The target is a YgiT-type zinc finger protein from a Planctomycetota bacterium.

Target sequence: MPEELHSFSEEGPFKNCTICEKDLEHLGLYEVQKVYRDKEVIFETAICQACGEDLSKEMSRESLEAMKGFMLCNFKPTEEPDHCHFCGFPRALFENFTIIGACRELSLLLPMIIMCEKCSEDLQGQLSRKTRDVQGDFIRDHFPGVPADLDLSPAVGTLF

Starting minibinder sequence: RSPDEREIDELIQEVLDLSGRAKSLKEKLEAHFAVYISIFLSLTGQHEEAKEVLRKMIERLRAN

Structure prediction before any mutation:
């Protein structure tokens, strides 16, 4: 597991699902997200597949299709995580961005995804209010120190 | 873990194994993209679509 995908708060690899608190090593696939503002981590998640599926059931069908379509239309695969995967601009230009890792058994499966704030805002603008409320409720429930009304676009329970 | 989750995990591993032997960077990155999409589909409960994406990628990688 790359050090950049380690938990900032635990000072090591993520070990437990943010939602169900079960051991990630035994849960199969999970997704790590770390949201940066001013090049500092402001919140982070590790969400197992079962919990991601449960969250997605609370989201609108239209929003799930928008997330899929955004990925299909904009994703720019690269060998190195040095550019935003959606707009293609160099990572070094951003102080506000999200890194996303698809993981299994405490290991990264694929090169991590970089998503700049602008691309996150573009995606969030396509989501229904119901889905944004699900995201905001999740942040409030699990990260009470993070204002839920921040102009961030957390991709809770999804790649985004 | 459900049977769908186990099957998707196995299909992902096969795509990743085959991608390590890909002839070109383009083909490797296309395999990685297929895995990313399949993970999104799996995480949102669209298990049959996730499997179909992965199976088509496996067929393509094996043909090359």
């Amino acid at each position: 597991m790359p050090e950049e995908l380690h938990s900032f708060s635990e000072e090591g690899p993520f070990k437990n699902c943010t939602i169900c608190e079960k051991d990630l090593e035994h849960l199969g696939l999970y997704e790590v997200q770390k949201v940066y503002r001013d090049k500092e981590v402001i919140f982070e998640t590790a969400i197992c597949q079962a919990c991601g599926e449960d969250l997605s059931k609370e989201m609108s069908r239209e929003s799930l299709e928008a997330m899929k379509g955004f990925m299909l239309c904009n994703f720019k695969p690269t060998e190195e995580p040095d550019h935003c995967h959606f707009c293609g601009f160099p990572r070094a230009l951003f102080e506000n961005f999200t890194i996303i890792g698809a993981c299994r058994e405490l290991s990264l499966l694929l090169p991590m995804i970089i998503m700049c704030e602008k691309c996150s805002e573009d995606l969030q603008g396509q989501l229904s209010r119901k889905t944004r409320d699900v995201q905001g409720d999740f942040i409030r429930d699990h990260f009470p120190g993070v204002p839920a009304d921040l102009d961030l676009s957390p991709a809770v329970g999804t790649l985004f | 873990r459900s049977p769908d989750e186990r099957e998707i995990d196995e299909l992902i591993q096969e795509v990743l194994d085959l991608s390590g032997r890909a002839k070109s960077l383009k083909e490797k990155l296309e395999a990685h993209f297929a895995v990313y999409i399949s993970i999104f589909l799996s995480l949102t409960g669209q298990h049959e679509e996730a499997k179909e994406v992965l199976r088509k990628m496996i067929e393509r990688l094996r043909a090359n």

All structures and binding changes described here come from computational prediction, not from measurement.

## Candidate 1

Introduced into the binder, arginine 1 to tyrosine, histidine 32 to phenylalanine, leucine 41 to methionine and glutamine 46 to arginine give a lower predicted affinity. Phe32 keeps the histidine's contact with target Leu110 and adds Pro111. Arg46 forms a salt bridge with target Glu65 but sits near the like-charged Lys68. Elsewhere, packing on target Met71 and Leu64 is lost, which may outweigh the gains. The starting design remains the incumbent, the best so far.

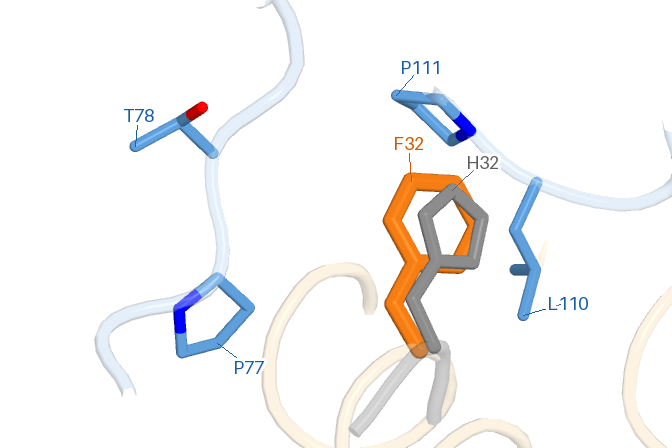
Histidine 32 to phenylalanine, with the old side chain gray, the new one orange, and target Pro77, Thr78, Leu110 and Pro111 blue. In every panel, a dashed line is a polar contact in that particular model; a bond that most other predictions lack is treated as absent in the text.

## Candidate 2

Under leucine 29 to isoleucine and phenylalanine 40 to alanine, the computed affinity drops sharply. The binder's Phe40 lies against target Met67, Lys68 and Leu159, whereas alanine reaches only Phe160. Ile29 keeps target Pro77 but loses Thr78. Removing a large ring probably leaves hydrophobic surface uncovered, though either mutation could be costly.

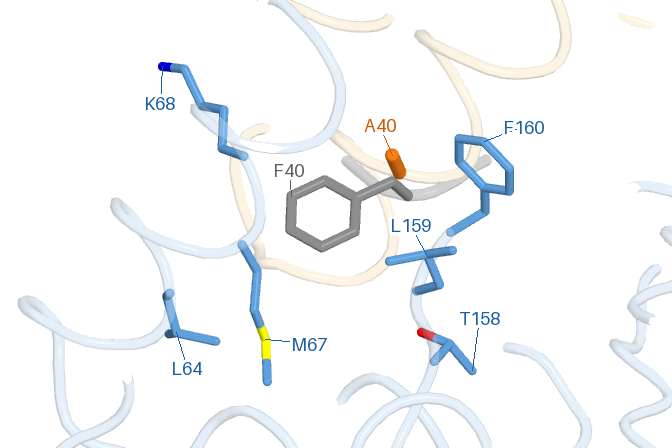
Phenylalanine 40 to alanine, beside target Met67, Lys68, Leu159 and Phe160.

## Candidate 3

Taken together, phenylalanine 33 to isoleucine, isoleucine 37 to valine, glycine 45 to alanine and glutamate 49 to phenylalanine appear to disfavor predicted binding strongly. The smaller side chains at binder positions 33 and 37 both lose target Met71, and Phe49 cannot replace the glutamate's salt bridge to target Lys68. Thinner hydrophobic packing is a plausible part of the cost.

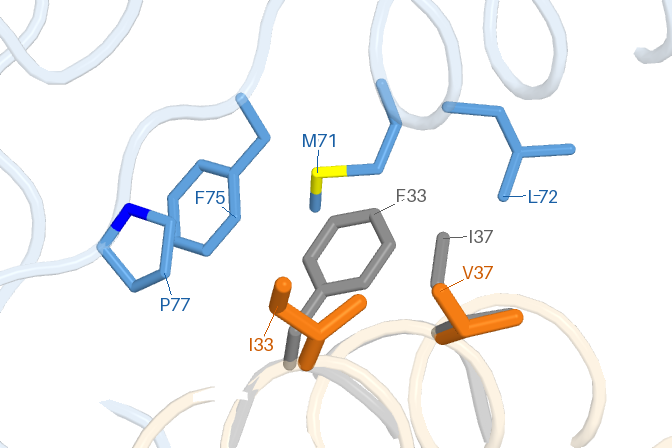
Phenylalanine 33 to isoleucine and isoleucine 37 to valine, with target Met71, Leu72, Phe75 and Pro77.

## Candidate 4

After leucine 29 to phenylalanine and phenylalanine 40 to proline, the binder is predicted to hold the target far more loosely than the incumbent does. It cannot be placed reliably on the target, so there are no new contacts to interpret. Proline lacks the backbone amide hydrogen that a helix relies on, and may distort the second helix, which carries most of the interface.

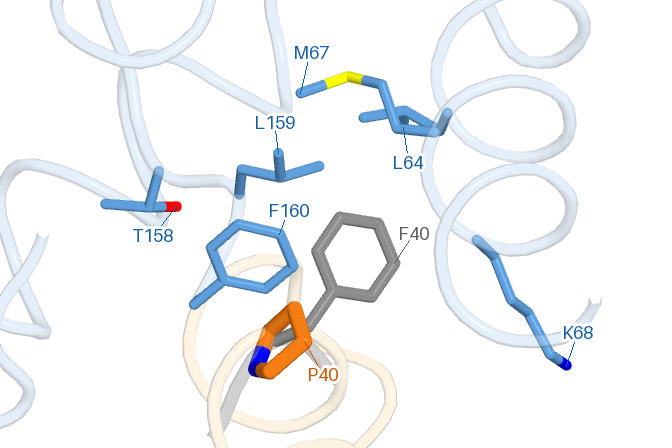
Phenylalanine 40 to proline, with target Leu64, Met67, Lys68 and Phe160.

## Candidate 5

If isoleucine 37 to phenylalanine and leucine 43 to phenylalanine are made, binding is expected to be better. Phe37 keeps target Met71 and Leu72 and adds Lys68. Where Leu43 lay against only target Gln49, Phe43 also reaches the target's Leu29, Tyr30 and Cys48, and its backbone hydrogen bond to Glu53 survives. The larger rings seem to fill spare room along the binder's second helix. Both mutations are carried forward in the new incumbent.

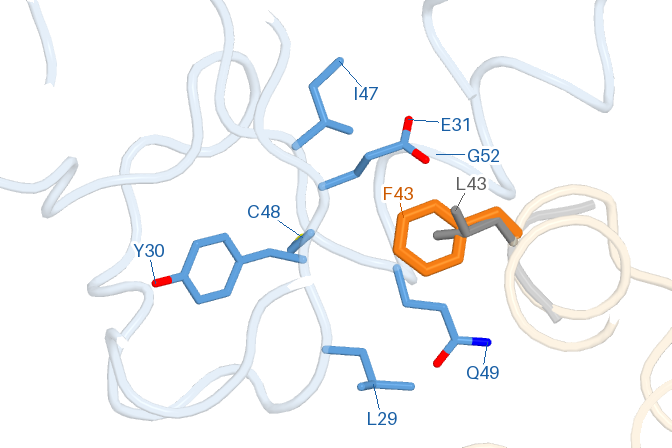
Leucine 43 to phenylalanine, among target Leu29, Tyr30, Cys48 and Gln49.

## Candidate 6

With arginine 1 to valine, histidine 32 to glycine, phenylalanine 37 to tryptophan and glutamate 49 to lysine in place, the binder is predicted to underperform the incumbent. Trp37 meets the same residues as the phenylalanine. Gly32, however, gives up most of the packing on target Leu110 and Pro111, and glycine tends to weaken helices. Lys49 turns a salt bridge with target Lys68 into a meeting of positive charges. Either could contribute.

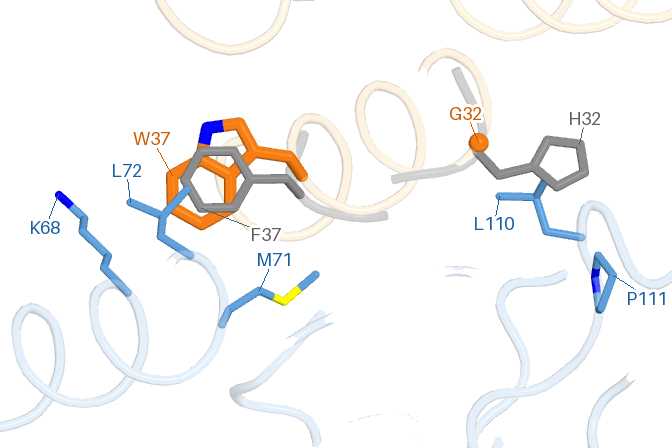
Phenylalanine 37 to tryptophan and histidine 32 to glycine, with target Lys68, Met71, Leu72, Leu110 and Pro111.

## Candidate 7

Introducing histidine 32 to tyrosine and tyrosine 36 to glutamine leaves the predicted affinity about the same. Tyr32 covers target Leu110 and Pro111, as histidine does. Gln36 loses the hydrogen bond to the backbone of target Pro111 but stays against Leu110 and Ile113, which suggests that this bond is dispensable. The incumbent stays.

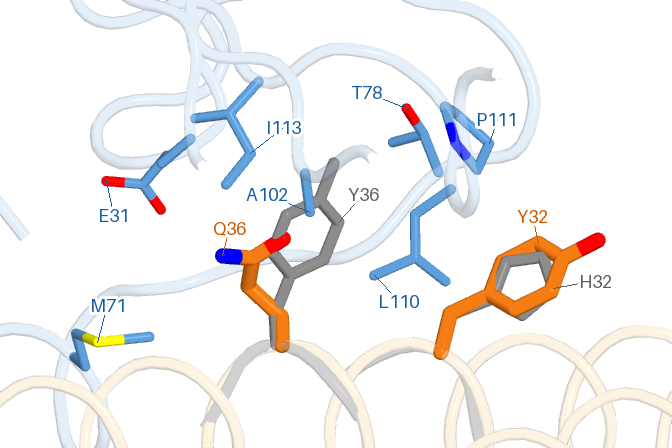
Tyrosine 36 to glutamine and histidine 32 to tyrosine, near target Met71, Leu110, Pro111 and Ile113.

## Candidate 8

Under phenylalanine 43 to glutamate and glutamate 49 to serine, the modelled affinity hardly moves. Glu43 loses the ring's packing and approaches the like-charged target Glu31, but it settles against target Thr158 and Leu159 and hydrogen bonds to the latter's backbone. These new contacts may compensate. Ser49 drops the salt bridge to target Lys68, so that pairing appears inessential here. Neither mutation is kept.

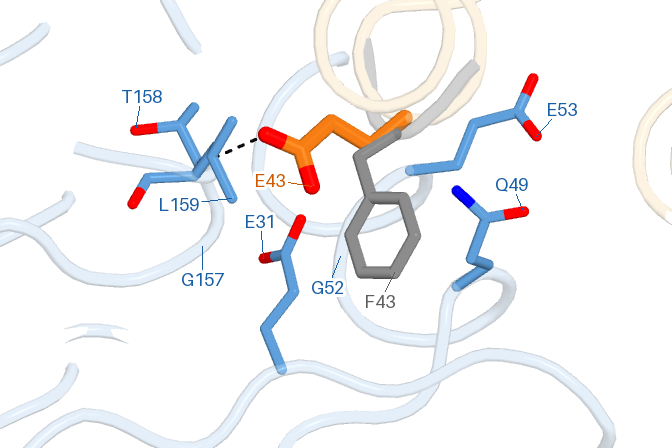
Phenylalanine 43 to glutamate, with target Glu31, Gln49, Thr158 and Leu159.

## Candidate 9

As a group, arginine 1 to glutamine, glutamate 5 to tyrosine, phenylalanine 33 to methionine and phenylalanine 40 to tryptophan appear neutral for predicted binding. Trp40 retains the phenylalanine's partners and adds target Leu64, Thr158 and Leu159, while Tyr5 hydrogen bonds to target Glu53. Met33 leaves target Met71 and Leu72 and picks up Pro77. Gains and losses may cancel, and the incumbent is unchanged.

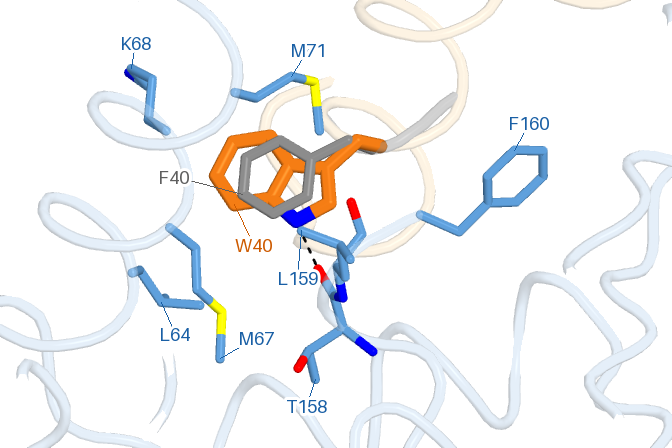
Phenylalanine 40 to tryptophan, among target Leu64, Met67, Lys68, Met71 and Leu159.

## Candidate 10

After leucine 16 to isoleucine, leucine 25 to isoleucine, leucine 41 to phenylalanine and glutamate 49 to aspartate, the binder is expected to hold on about as tightly as the incumbent. Ile16 still meets target Leu109 and Leu110, and Ile25 still meets target Glu79. Phe41 rests more fully on target Lys68, while the shorter Asp49 loses its salt bridge to that lysine. These exchanges seem tolerated, but none is carried forward.

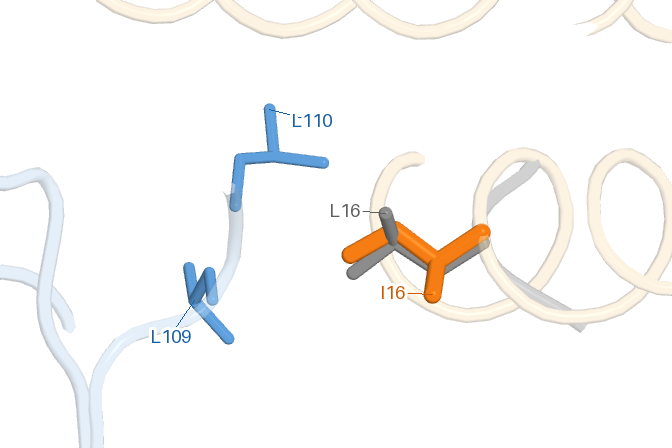
Leucine 16 to isoleucine, beside target Leu109 and Leu110.

## Candidate 11

If arginine 1 to glutamine and phenylalanine 37 to leucine are made, predicted binding is comparable, and the incumbent stays. Gln1 loses most of the contact with target Leu27 and Gly28, and Leu37 only grazes target Lys68, Met71 and Leu72. Since the ring at binder position 37 can go at little apparent cost, Phe43 may be the more important mutation in candidate 5.

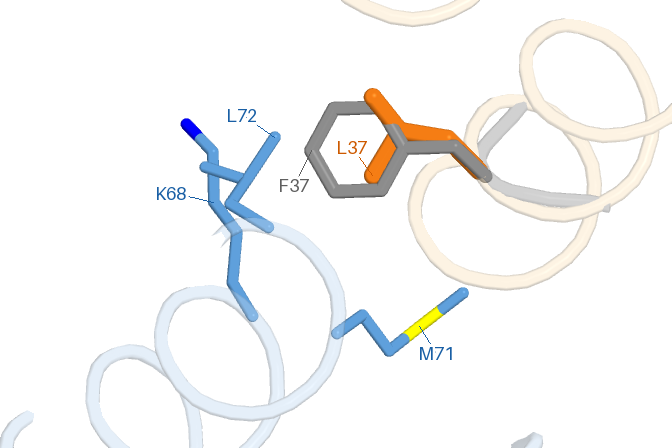
Phenylalanine 37 to leucine, facing target Lys68, Met71 and Leu72.

## Candidate 12

With leucine 29 to tyrosine, tyrosine 36 to arginine, phenylalanine 40 to leucine and phenylalanine 43 to leucine in place, the binder falls far below the incumbent in predicted binding. Leu40 loses target Met67, Met71 and Phe160, and Leu43 keeps only target Gln49. Arg36 preserves the hydrogen bond to target Pro111, while the binder's Tyr29 trades some packing for a bond to the backbone of target Glu79. These polar contacts apparently cannot make up for the lost packing.

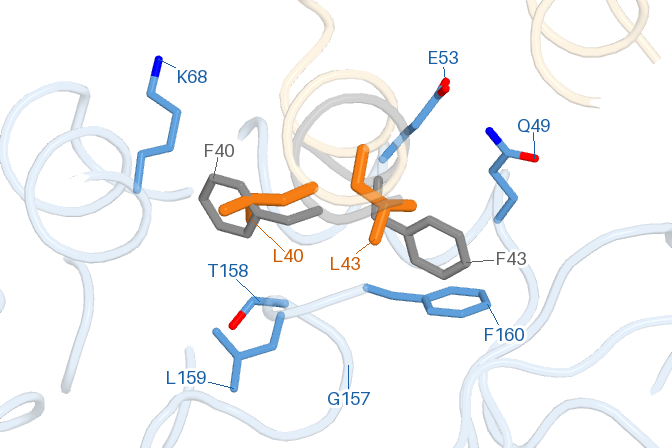
Phenylalanines 43 and 40 to leucine, with target Gln49, Glu53, Lys68 and Leu159.

## Candidate 13

Introduced together, isoleucine 12 to valine, histidine 32 to tyrosine, tyrosine 36 to glutamine and serine 42 to alanine improve the predicted affinity. Tyr32 stays on target Leu110 and Pro111, and Gln36 lies against target Phe75, Leu110 and Ile113. Val12, like the isoleucine, only brushes the target, and Ala42 gives up hydrogen bonding to target Gln49.

The contacts do not readily explain the gain. The mutations at 32 and 36 are neutral in candidate 7, which points to Val12, Ala42 or their combination with that pair. Alanine's preference for helices is one possible reason. All four mutations pass into the new incumbent.

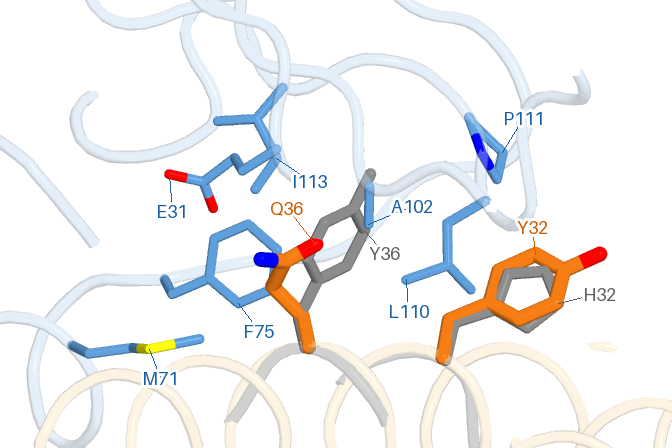
Tyrosine 36 to glutamine and histidine 32 to tyrosine, with target Phe75, Leu110, Pro111 and Ile113.

## Candidate 14

Under arginine 1 to glutamate and alanine 42 to leucine, the computed affinity moves downward. Leu42 makes closer contact with target Gln49, but Glu1 leaves target Leu27 and Gly28, and the binder's Gln13 loses its hydrogen bond and packing with target Arg104. The cost may lie in this looser attachment near the binder's N terminus, or in the added bulk at 42.

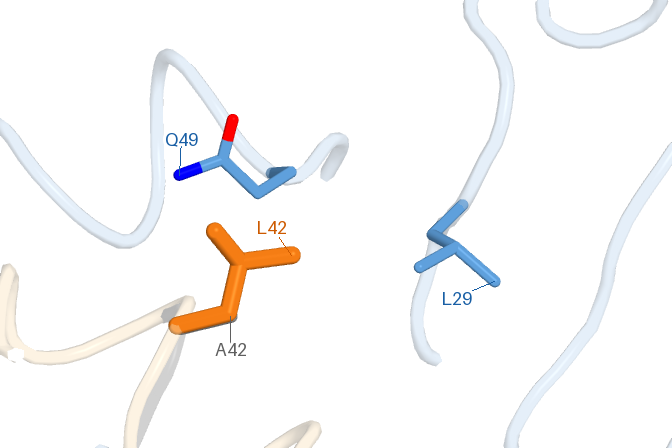
Alanine 42 to leucine, near target Leu29 and Gln49.

## Candidate 15

Taken as a set, glutamate 5 to arginine, leucine 16 to tryptophan, lysine 28 to arginine and phenylalanine 33 to tyrosine are predicted to disfavor binding. Much looks attractive: Arg5 replaces a like-charge approach to target Glu53 with a salt bridge, Trp16 reaches target Leu110 and Pro111, and Arg28 keeps the bridge to target Glu79. Tyr33 loses target Leu72, and its hydroxyl may suit that hydrophobic patch poorly, but the contacts give no clear explanation.

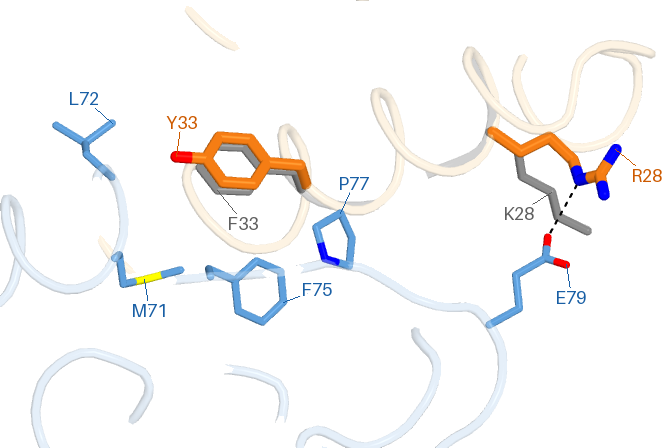
Phenylalanine 33 to tyrosine and lysine 28 to arginine, with target Leu72, Phe75, Pro77 and Glu79.

## Candidate 16

After glutamine 36 to tyrosine and phenylalanine 43 to leucine, the modelled binder holds the target more loosely than the incumbent does. Both mutations restore starting residues. Tyr36 regains its hydrogen bond to target Pro111, while Leu43 loses the target's Leu29, Tyr30 and Cys48. Because tyrosine and glutamine at 36 seem interchangeable in candidate 7, the missing ring at 43 is the likelier cause.

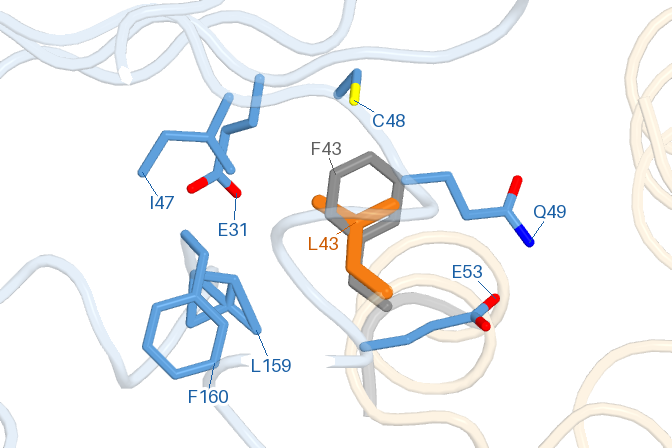
Phenylalanine 43 to leucine, beside target Ile47, Cys48, Gln49 and Glu53.

## Candidate 17

If arginine 1 to asparagine, leucine 29 to glutamine, leucine 41 to phenylalanine and alanine 42 to valine are made, binding is expected to be much poorer. Asn1 has no lasting contact, and Gln29 keeps target Pro77 but loses Thr78. Phe41 stays on target Lys68, and Val42 meets target Gln49. Binder Phe40 is retained here, unlike in the earlier candidates that replace binder Leu29, which hints that this leucine matters in itself. Valine's poor fit to helices may add to the cost.

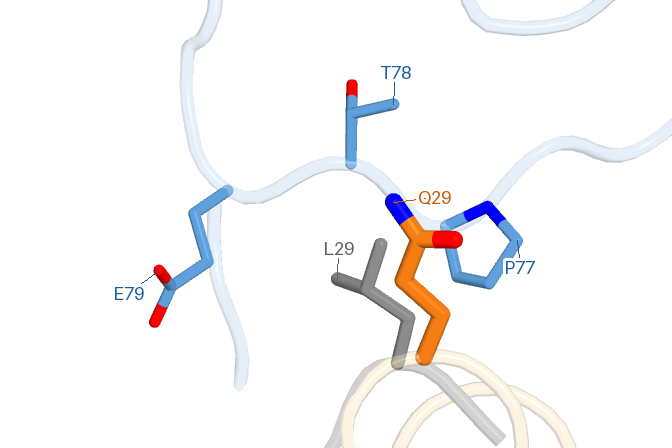
Leucine 29 to glutamine, by target Pro77, Thr78 and Glu79.

## Candidate 18

With aspartate 9 to lysine, tyrosine 32 to alanine, glutamine 36 to tyrosine and phenylalanine 43 to leucine in place, the binder is predicted to underperform the incumbent by a wide margin. This is candidate 16 plus the mutations at 9 and 32, so those probably deepen the loss. Lys9 swaps a salt bridge with target Arg104 for one with Glu105, yet remains against the positive arginine. Ala32 is too short to cover target Leu110 and Pro111.

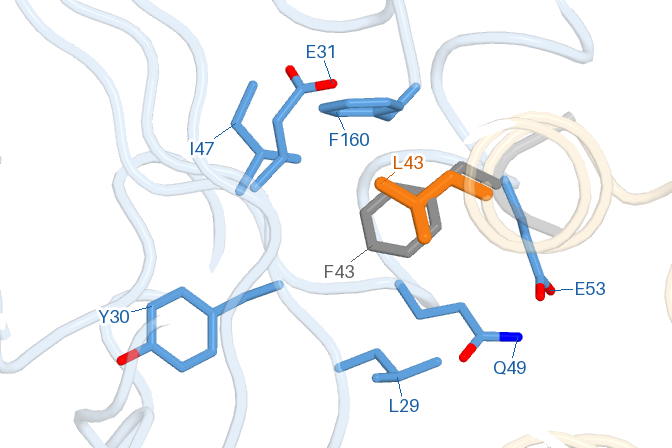
Phenylalanine 43 to leucine, with target Leu29, Tyr30, Gln49 and Phe160.

## Candidate 19

Introduced into the binder, lysine 28 to alanine, phenylalanine 33 to asparagine, phenylalanine 37 to leucine and glycine 45 to aspartate compromise the predicted affinity. Ala28 loses the salt bridge to target Glu79, the polar Asn33 largely withdraws from target Leu72, Phe75 and Pro77, and Asp45 brings negative charge near target Glu53. Leu37 loses target Lys68 but is tolerated in candidate 11, so the other mutations are the stronger suspects.

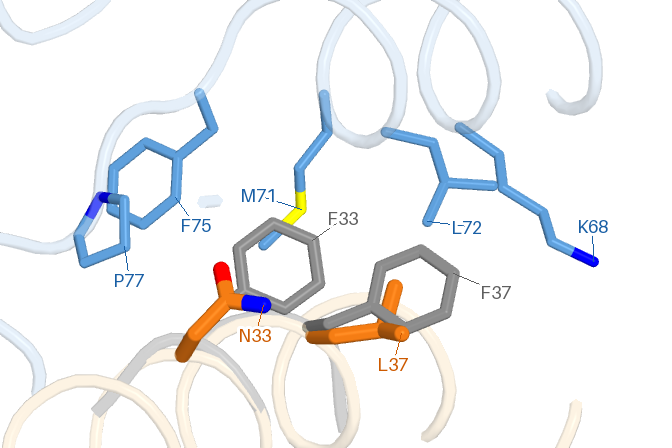
Phenylalanine 37 to leucine and phenylalanine 33 to asparagine, with target Lys68, Met71, Leu72, Phe75 and Pro77.

## What the target wants

The best design overall is candidate 13, which is predicted to bind far better than the start. It carries Phe37 and Phe43 from candidate 5, together with Val12, Tyr32, Gln36 and Ala42.

Final sequence: RSPDEREIDELVQEVLDLSGRAKSLKEKLEAYFAVQFSIFLAFTGQHEEAKEVLRKMIERLRAN

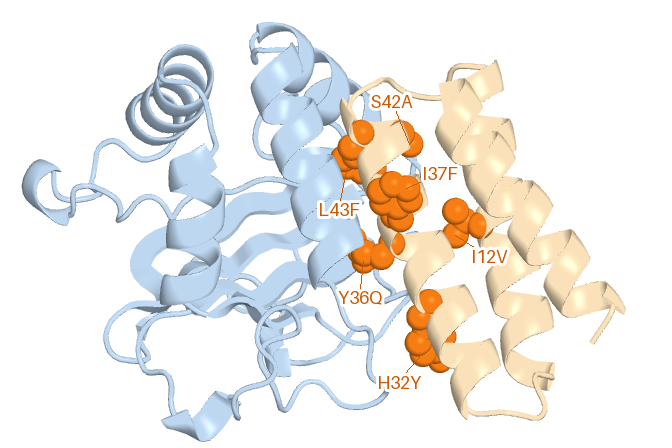
The final complex, with the target pale blue, the binder pale orange, and side chains that differ from the start as orange spheres.

The predictions favor a broad hydrophobic face on the binder's second helix, although every candidate combines mutations, so preferences at single positions are inferences. They favor leucine at 29 against target Pro77 and Thr78, phenylalanine at 33 against target Leu72 and Phe75, and a large aromatic at 40 against target Met67, Lys68 and Met71. At 43, phenylalanine fares better than leucine, apparently by reaching the target's Leu29, Tyr30 and Cys48, though glutamate can hold level through different contacts.

Elsewhere on that helix, histidine or tyrosine serves at 32 and tyrosine or glutamine at 36, both over target Leu110. Position 37 accepts phenylalanine or leucine, and 42 seems best kept small. Around this face, the favored design pairs binder Asp9 and Gln13 with target Arg104, binder Lys28 with target Glu79, and, more dispensably, binder Glu49 with target Lys68.

The predictions argue against replacing binder Leu29, shrinking the side chains at 32 or 40, putting asparagine or tyrosine at 33, and placing proline or glycine within the second helix. They generally favor preserving hydrophobic packing over trading it for an extra hydrogen bond or salt bridge.